Editing a nanobody against a Spodoptera RWD domain-containing protein

The target is an RWD domain-containing protein from Spodoptera, or possibly one domain of it: METDNLTKQDEEIEALSAIYGDDWAMESDKTRSYSIKILEKEYEVVLYVTMPEDYPSQSPPSYEFSAPWMDRKDKSELHQALDEIYLENIGECVVFQWVEKIREVLQTIKPKKRREVNERTKSKSPPTVSSDTSLKCSY

The starting binder is a 117-residue nanobody: QVQLVESGGGLVQAGDSLRLSCAASGRTDSILWMGWFRQAPGKERERVASIITSSGSIDYADSVKGRFTISRDNAKRTLYLQMNTLKPEDTAVYYCAAVLRGLRAYWGQGTQVTVSS

This is the structural model for those sequences.
């Protein structure tokens, strides 16, 4: 059971590396942490995942994504969509489906140029996920 | 599980066209992604073209854009790679690959394409 998890993780890593090429990167072999750069139109999201020993049999990967241009509502909806994918696929590897869901969302997002372009407002709320911890995103 | 069988490789002249086929059998309902890779002698395997089955999204390597076309016949469970305006640098073993739900990857045995100048 647990031994099967590492085999499934290794197969997923091989598949993701083959599918996403240079957009896939190992962040840490020690922690089994990876990133995938997802670019559609002019929008970029970087998905970060860490694969715990009980993935996929008993838990999802830990994940974060970086999308500083994305507003808080869209980030919250994306978090919900990724979590729902795991809940619909408990026991299965899900990172590919997560990446493709992000790609789908990026294809349908309408530009919101009128208020955050060039005016002022880069400051505040920061590109972080919808959480009360302002240092949630890692670099 | 899925089996993938490539066909259509061969020896051609620069400028010629060739069409590769990849027949999929088994649990093809579970395929999430299919693609073509190639590996030339002494080089690393590279992705040539791919398609996401749910969205139909297609991606090509820059070196083949405008010359190669990937397509899929869902009824026959066959993936195609139409290769036009072939160049000697396209010489490689071409592999079909599929990724299924559960994220297991399957590979074909490969088919040789040789383009002479």
């Amino acid at each position: 059971m647990e031994t099967d998890n590492l085999t499934k993780q290794d197969e997923e890593i091989e598949a993701l590396s083959a599918i996403y090429g240079d957009d896939w990167a190992m962040e840490s072999d020690k922690t089994r942490s990876y990133s995938i750069k997802i670019l559609e139109k002019e929008y970029e999201v970087v998905l970060y995942v860490t694969m715990p020993e009980d993935y996929p049999s008993q838990s999802p990967p830990s994940y974060e994504f970086s999308a500083p241009w994305m507003d808080r509502k869209d980030k919250s909806e994306l978090h919900q969509a990724l979590d729902e994918i795991y809940l619909e696929n408990i026991g299965e590897c899900v990172v590919f489906q997560w990446v493709e869901k992000i790609r789908e969302v990026l294809q349908t997002i309408k530009p919101k140029k009128r208020r955050e372009v060039n005016e002022r407002t880069k400051s505040k709320s920061p590109p972080t996920v919808s959480s009360d911890t302002s240092l949630k995103c890692s670099y | 599980q899925v089996q993938l069988v490539e066909s259509g490789g061969g020896l051609v002249q620069a400028g010629d066209s060739l069409r590769l086929s990849c027949a999929a059998s088994g649990r093809t309902d579970s395929i999430l992604w299919m693609g073509w890779f190639r590996q030339a002698p002494g080089k690393e395997r590279e992705r040539v073209a791919s398609i996401i089955t749910s969205s139909g999204s297609i991606d090509y390597a820059d070196s083949v854009k405008g010359r190669f076309t990937i397509s899929r016949d869902n009824a026959k469970r066959t993936l195609y790679l139409q290769m036009n305006t072939l160049k000697p640098e396209d010489t490689a073993v071409y592999y079909c690959a599929a990724v299924l739900r559960g994220l297991r990857a399957y590979w074909g045995q490969g088919t040789q394409v040789t383009v002479s100048s």

The site is mostly helical. One stretch of the target presents Ala15, Ala18 and Ile19 beside the acidic Glu11, Glu12 and Glu14, and another supplies Cys93, Phe96, Glu100 and Arg103. From the binder's CDR1 loop, Leu32 and Trp33 rest against Phe96, with Trp33 also reaching Ile19, while Ile52 in CDR2 meets Glu100. In CDR3, Val99 covers Ala15 and Ile19, Leu103 lies against Glu12, Cys93 and Phe96, and Arg104 forms a salt bridge with Glu11. The binder's framework adds Phe37 and Trp107 on Ala18, and a hydrogen bond from Arg47 to the Ile19 backbone.

Numbering runs sequentially along each chain and follows no antibody scheme. Nothing here is measured; both structures and outcomes are computed predictions. Each trial edits the incumbent, the best design so far.

The first trial evaluates Ser57Tyr + Arg101Tyr, which is predicted neither to help nor to hurt binding. In CDR2, Ser57 only grazes target Gln107, whereas the tyrosine reaches far enough to hydrogen-bond with Glu40 and lie against Arg103. In CDR3, position 101 gives up a marginal contact with target Asn89. The new contacts bring no net gain, and the starting design remains the incumbent.

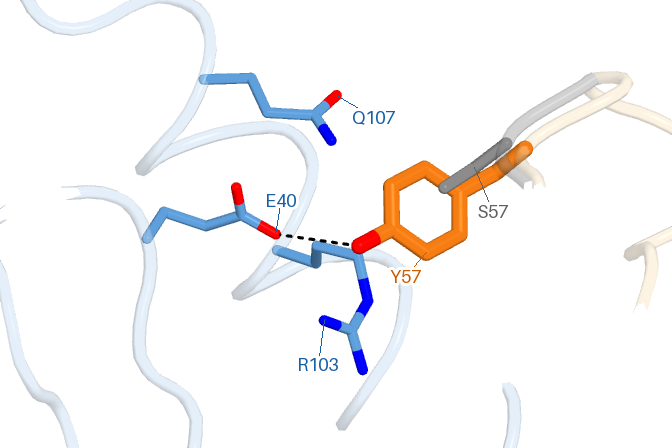
Ser57Tyr with target Glu40, Arg103 and Gln107, showing the old side chain in gray, the new one in orange and target residues in blue. Each close-up shows one of several predicted models, with close polar atoms joined by dashes; the discussion ignores those that don't recur across predictions.

The Arg101Phe + Gly102Asp variant is expected to bind less strongly. Arg101 only brushes target Asn89 and Gly102 has no steady partner, so lost contacts explain little, and the variant cannot be placed reliably on the target. Removing a positive charge and adding a negative one may be unfavorable near so acidic a surface.

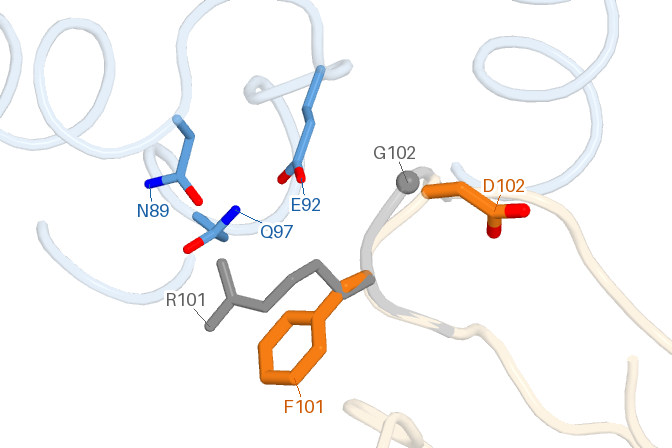
Arg101Phe + Gly102Asp laid onto the incumbent's pose, with target Asn89, Glu92 and Gln97.

Leu32Asn + Ser57Tyr makes predicted binding much weaker, and no dependable pose emerges. Tyr57 has already appeared in a neutral pair, so suspicion falls on position 32, where a polar amide replaces the leucine lying against target Phe96. That remains an inference, since neither edit is tested alone.

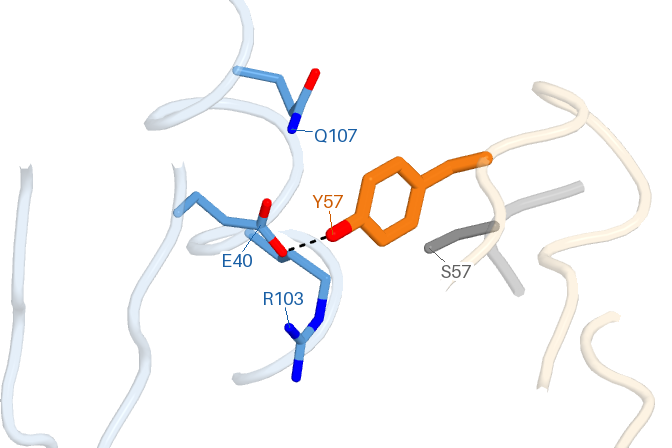
Ser57Tyr beside target Glu40, Arg103 and Gln107.

For Leu32Asp + Gly102Ser, computed affinity is lower than the incumbent's. The variant's placement is uncertain, but of the original residues only Leu32 has a steady contact to lose. A carboxylate is costly to strip of water and would be a poor partner for the ring of target Phe96.

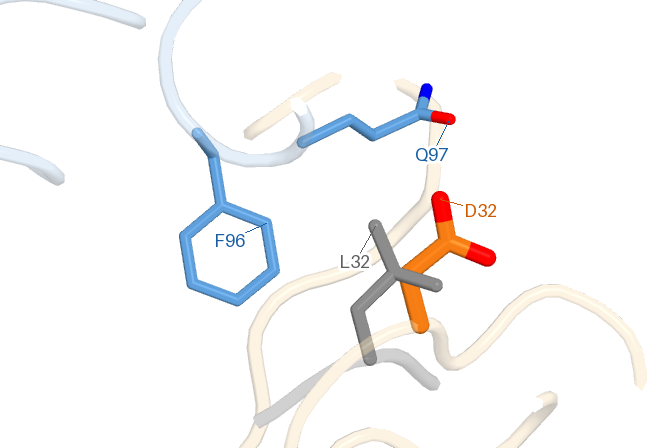
Leu32Asp with target Phe96 and Gln97.

The sequence containing Arg101Gly + Leu103Val is predicted to bind the target more loosely. Binder Leu103 spans target Glu12, Cys93 and Phe96, and the shorter valine may fall short of them, while a second glycine next to Gly102 could make CDR3 floppier. With no trustworthy pose, these explanations cannot be separated.

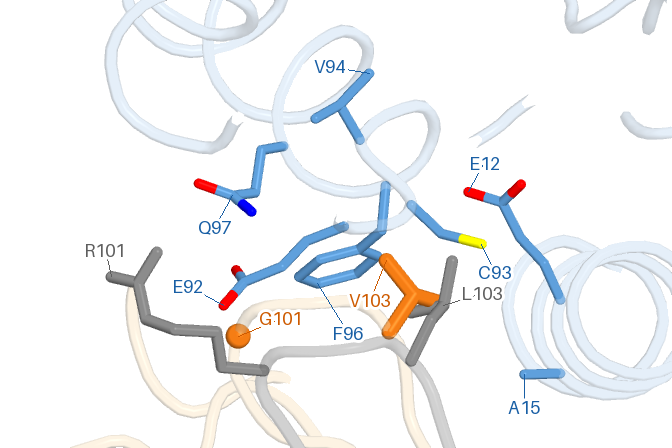
Arg101Gly + Leu103Val among target residues including Glu12, Cys93 and Phe96.

Next comes Trp33Met + Ile52Lys, which hurts modelled binding. A lysine near target Glu100, where Ile52 sits, looks attractive on paper, but the complex is too poorly defined to show a salt bridge. The pair also trades a broad, rigid indole on target Ile19 and Phe96 for a narrow, flexible chain, which could outweigh any electrostatic benefit.

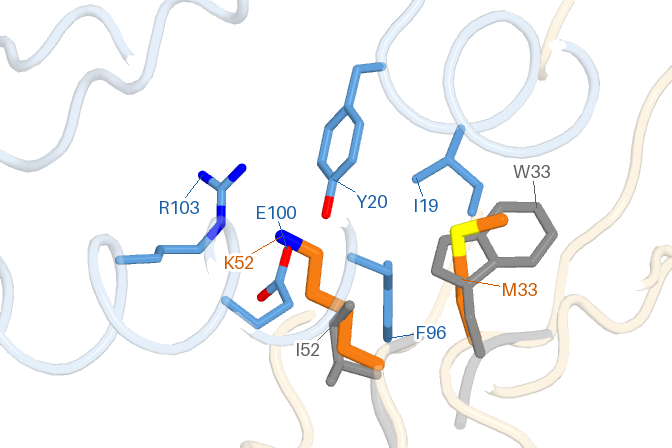
Trp33Met + Ile52Lys overlaid on the incumbent's pose, with target Ile19, Tyr20, Phe96, Glu100 and Arg103.

The Ser57Thr + Leu103Tyr variant is expected to bind about as strongly as the incumbent. Binder Tyr103 keeps the leucine's contacts with target Glu12, Cys93 and Phe96, suggesting room for a ring here. Thr57 merely skims target Arg103 and Gln107, little more than serine does. Neither edit is carried forward.

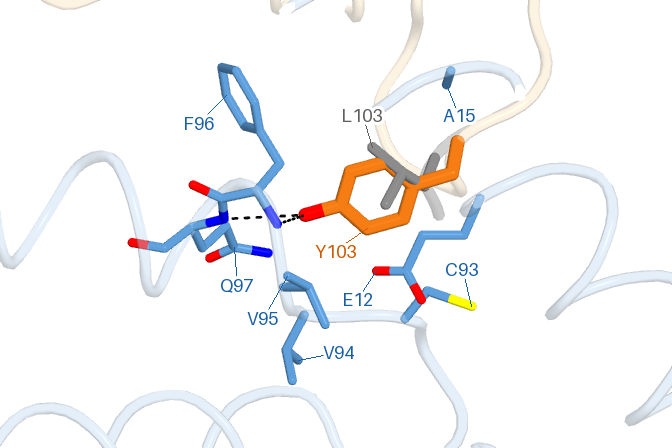
Leu103Tyr among target residues including Glu12, Ala15, Cys93 and Phe96.

Val99Trp + Leu103His makes computed binding far weaker and leaves the pose unresolved. Val99 fits against target Ala15 and Ile19, and because alanine is so short, the helix backbone is close by and an indole probably has nowhere to go. Histidine also brings polarity to the leucine's contact with target Cys93 and Phe96.

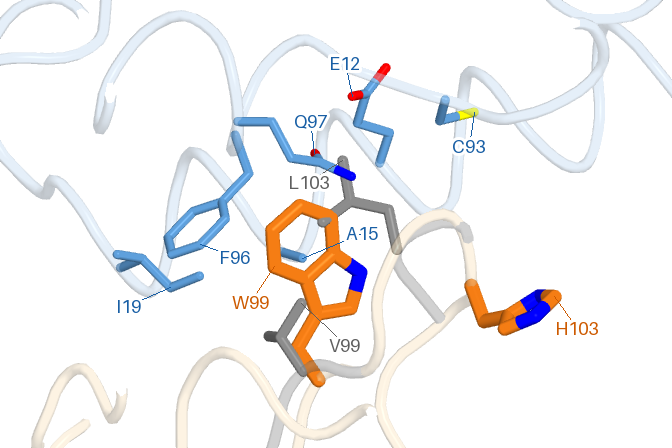
Val99Trp + Leu103His with target Glu12, Ala15, Ile19, Cys93, Phe96 and Gln97.

With Leu32Val + Arg104Met, predicted affinity falls below the incumbent's. There is no reliable structure to inspect, but methionine cannot replace the arginine's salt bridge to target Glu11, and valine, though still hydrophobic, has less reach toward target Phe96. Either change could account for the drop.

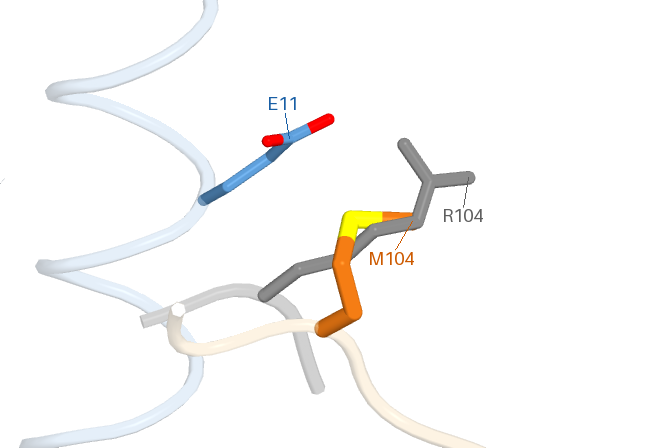
Arg104Met beside target Glu11.

The sequence containing Trp33Phe + Val99Met is modelled as binding much more loosely, with no settled pose. Both edits preserve hydrophobicity, yet both reshape residues that meet target Ile19, shrinking the ring at 33 and lengthening the chain at 99. This patch seems to demand a particular shape as well as a greasy surface.

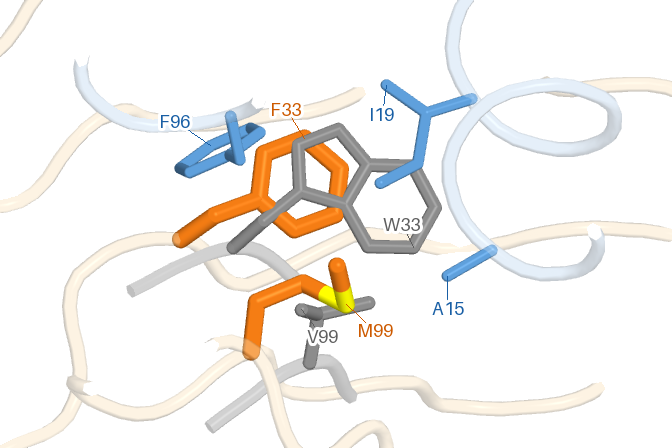
Trp33Phe + Val99Met with target Ala15, Ile19 and Phe96.

The next trial evaluates Ser57Arg + Ala105Thr, which helps predicted binding. Where serine only grazes target Gln107, Arg57 forms a salt bridge with target Glu40 and lies along target Arg103, despite their like charges. In CDR3, Thr105 touches target Ala15 as lightly as alanine does. The contacts point to the long, charged arginine as the likelier cause, though it is not isolated. Both edits enter the new incumbent.

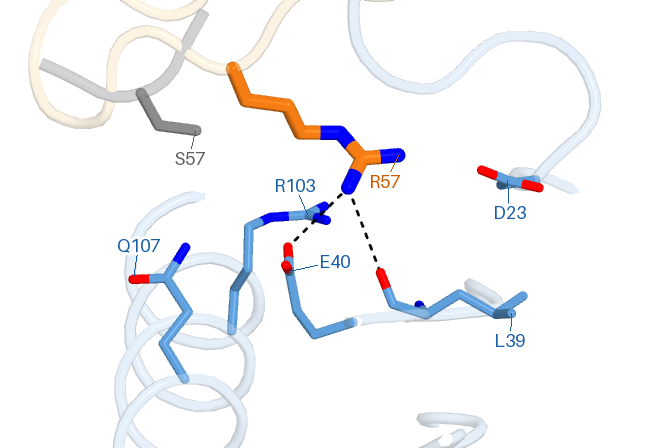
Ser57Arg with target Asp23, Leu39, Glu40, Arg103 and Gln107.

The Ser55Ile + Thr105Ile variant is expected to bind about as strongly as this incumbent. In CDR2, position 55 goes from no steady contact to a glancing one with target Glu100, and position 105 shifts from brushing target Ala15 to resting on Glu14. Hydrocarbon placed against charged residues plausibly earns little, so Ser55 and Thr105 stay.

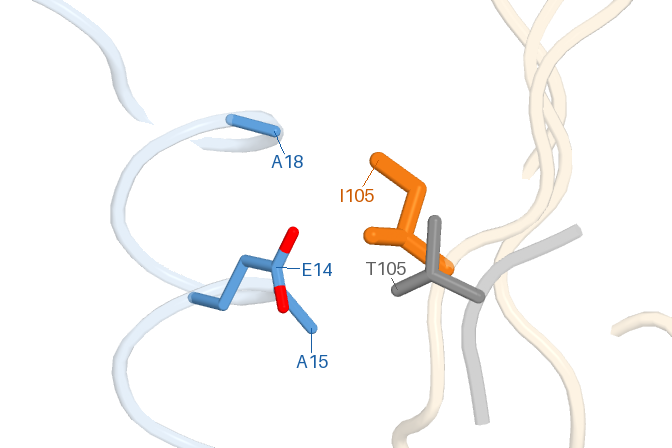
Thr105Ile with target Glu14, Ala15 and Ala18.

Leu32Phe + Ser50Met makes predicted binding much weaker, and the binder finds no convincing position. Phenylalanine might seem a natural partner for target Phe96, but it could crowd a spot that leucine already fills. Ser50 in CDR2 has no steady target contact, although a much longer side chain there might displace its neighbors.

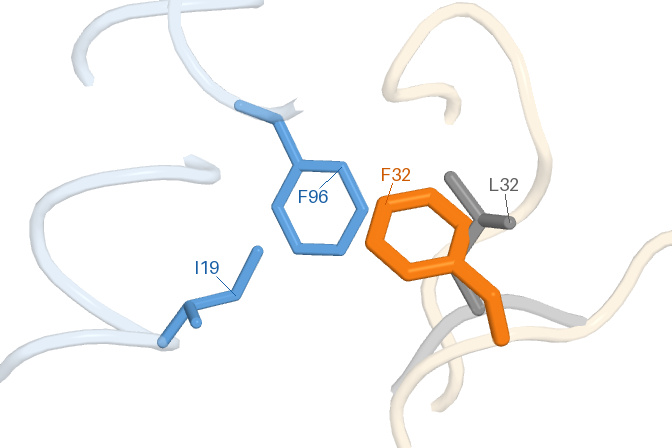
Leu32Phe laid onto the incumbent's pose, with target Ile19 and Phe96.

For Trp33Ile + Arg57Glu, computed affinity is far below the incumbent's. The edits remove the indole, which by now lies on target Ala18 and Ile19, and reverse the charge that pairs with target Glu40. Lost packing and repulsion between carboxylates are both plausible, but the variant's pose is too uncertain to show either.

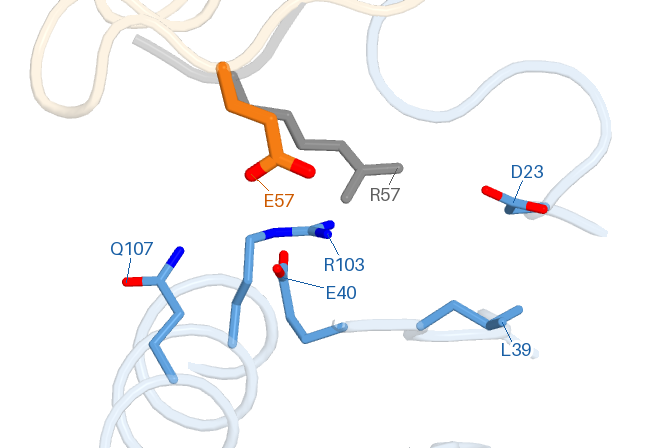
Arg57Glu overlaid on the incumbent's pose, with target Asp23, Leu39, Glu40, Arg103 and Gln107.

The sequence containing Ile52Phe + Ser54Glu is predicted to bind far more tightly. Ile52 leans on target Glu100, whereas Phe52 settles against target Ile19 and Phe96, much more suitable company for a nonpolar side chain. Nearby in CDR2, position 54 has no steady target contact before or after. The interface also adjusts elsewhere: binder Thr105 now rests on target Glu14, Trp107 hydrogen-bonds to that same glutamate, and Arg57 loses its bridge to target Glu40. Better coverage of the hydrophobic patch is the natural reading, though Glu54 may contribute. Both edits are carried forward.

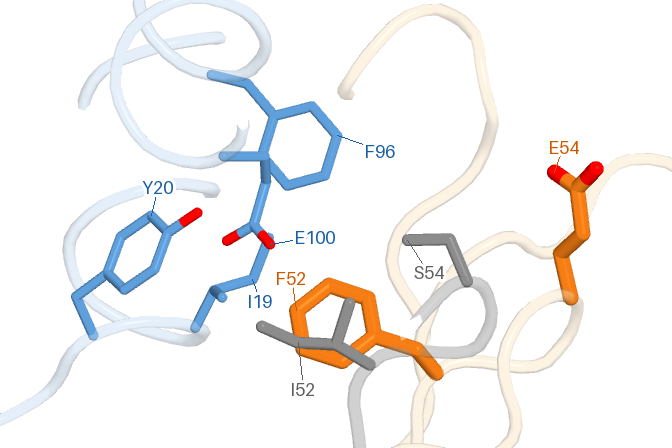
Ile52Phe + Ser54Glu with target Ile19, Tyr20, Phe96 and Glu100.

Then comes Arg101Tyr + Gly102Ser, which helps modelled binding. Neither CDR3 position holds a steady contact with the target in either design, so the contacts do not explain the gain; an effect on loop conformation is one possibility. Each edit has appeared before, with a different partner and no benefit, which shows how little a pair reveals about its members. This variant becomes the incumbent.

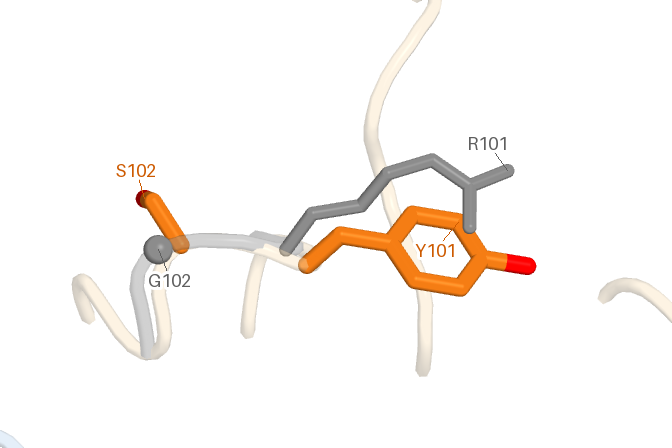
Arg101Tyr + Gly102Ser, with no target residue near enough to draw.

The Arg57Asp + Val99Tyr variant is expected to bind much less strongly, and it yields no credible pose. In the incumbent, Arg57 now pairs with target Glu100 while still lying along target Arg103, and a short, acidic aspartate would forfeit that salt bridge. Tyr99 again puts bulk where valine fits against target Ala15 and Ile19. The incumbent stands.

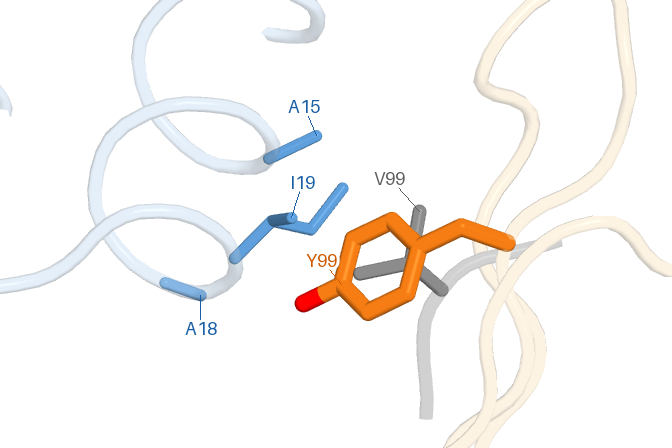
Val99Tyr with target Ala15, Ala18 and Ile19.

The best design overall carries Ile52Phe + Ser54Glu + Ser57Arg + Arg101Tyr + Gly102Ser + Ala105Thr. Its interface is confidently modelled, and it is predicted to bind far better than the start.

Its sequence is: QVQLVESGGGLVQAGDSLRLSCAASGRTDSILWMGWFRQAPGKERERVASIFTESGRIDYADSVKGRFTISRDNAKRTLYLQMNTLKPEDTAVYYCAAVLYSLRTYWGQGTQVTVSS

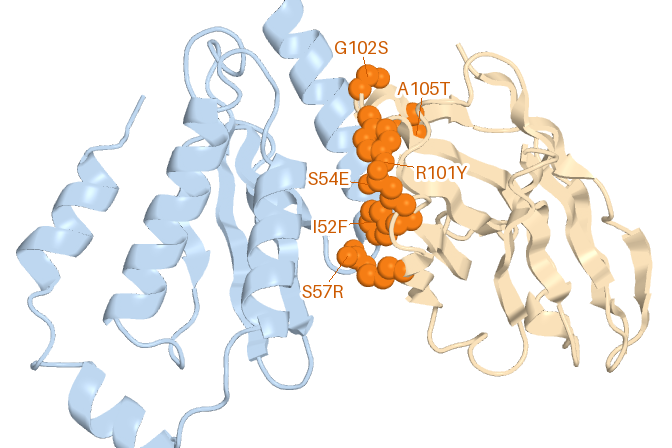
The whole final complex, with the target in pale blue, the binder in pale orange and side chains that differ from the start as orange spheres.

The predictions favor a binder that closely covers the target's hydrophobic patch of Ala15, Ala18, Ile19 and Phe96. That means leucine at binder position 32, tryptophan at 33, an aromatic ring at 52 and a compact valine at 99, supported by framework Phe37 and the hydrogen bond from Arg47 to the target backbone. Binder Leu103 ends up against target Glu12 and Ala15, and tyrosine appears tolerable there, at least in the starting design.

Around that patch, they favor partners for the target's glutamates: binder Arg104 for Glu11, Thr105 and Trp107 for Glu14, and a long, positive side chain at 57 for Glu100 or Glu40. Tyr101 with Ser102 is also favored, without steady contact. The changes to avoid, each inferred from paired edits, are enlarging 99, replacing Leu32 or Trp33, shortening 103, making 57 acidic and removing the charge at 104.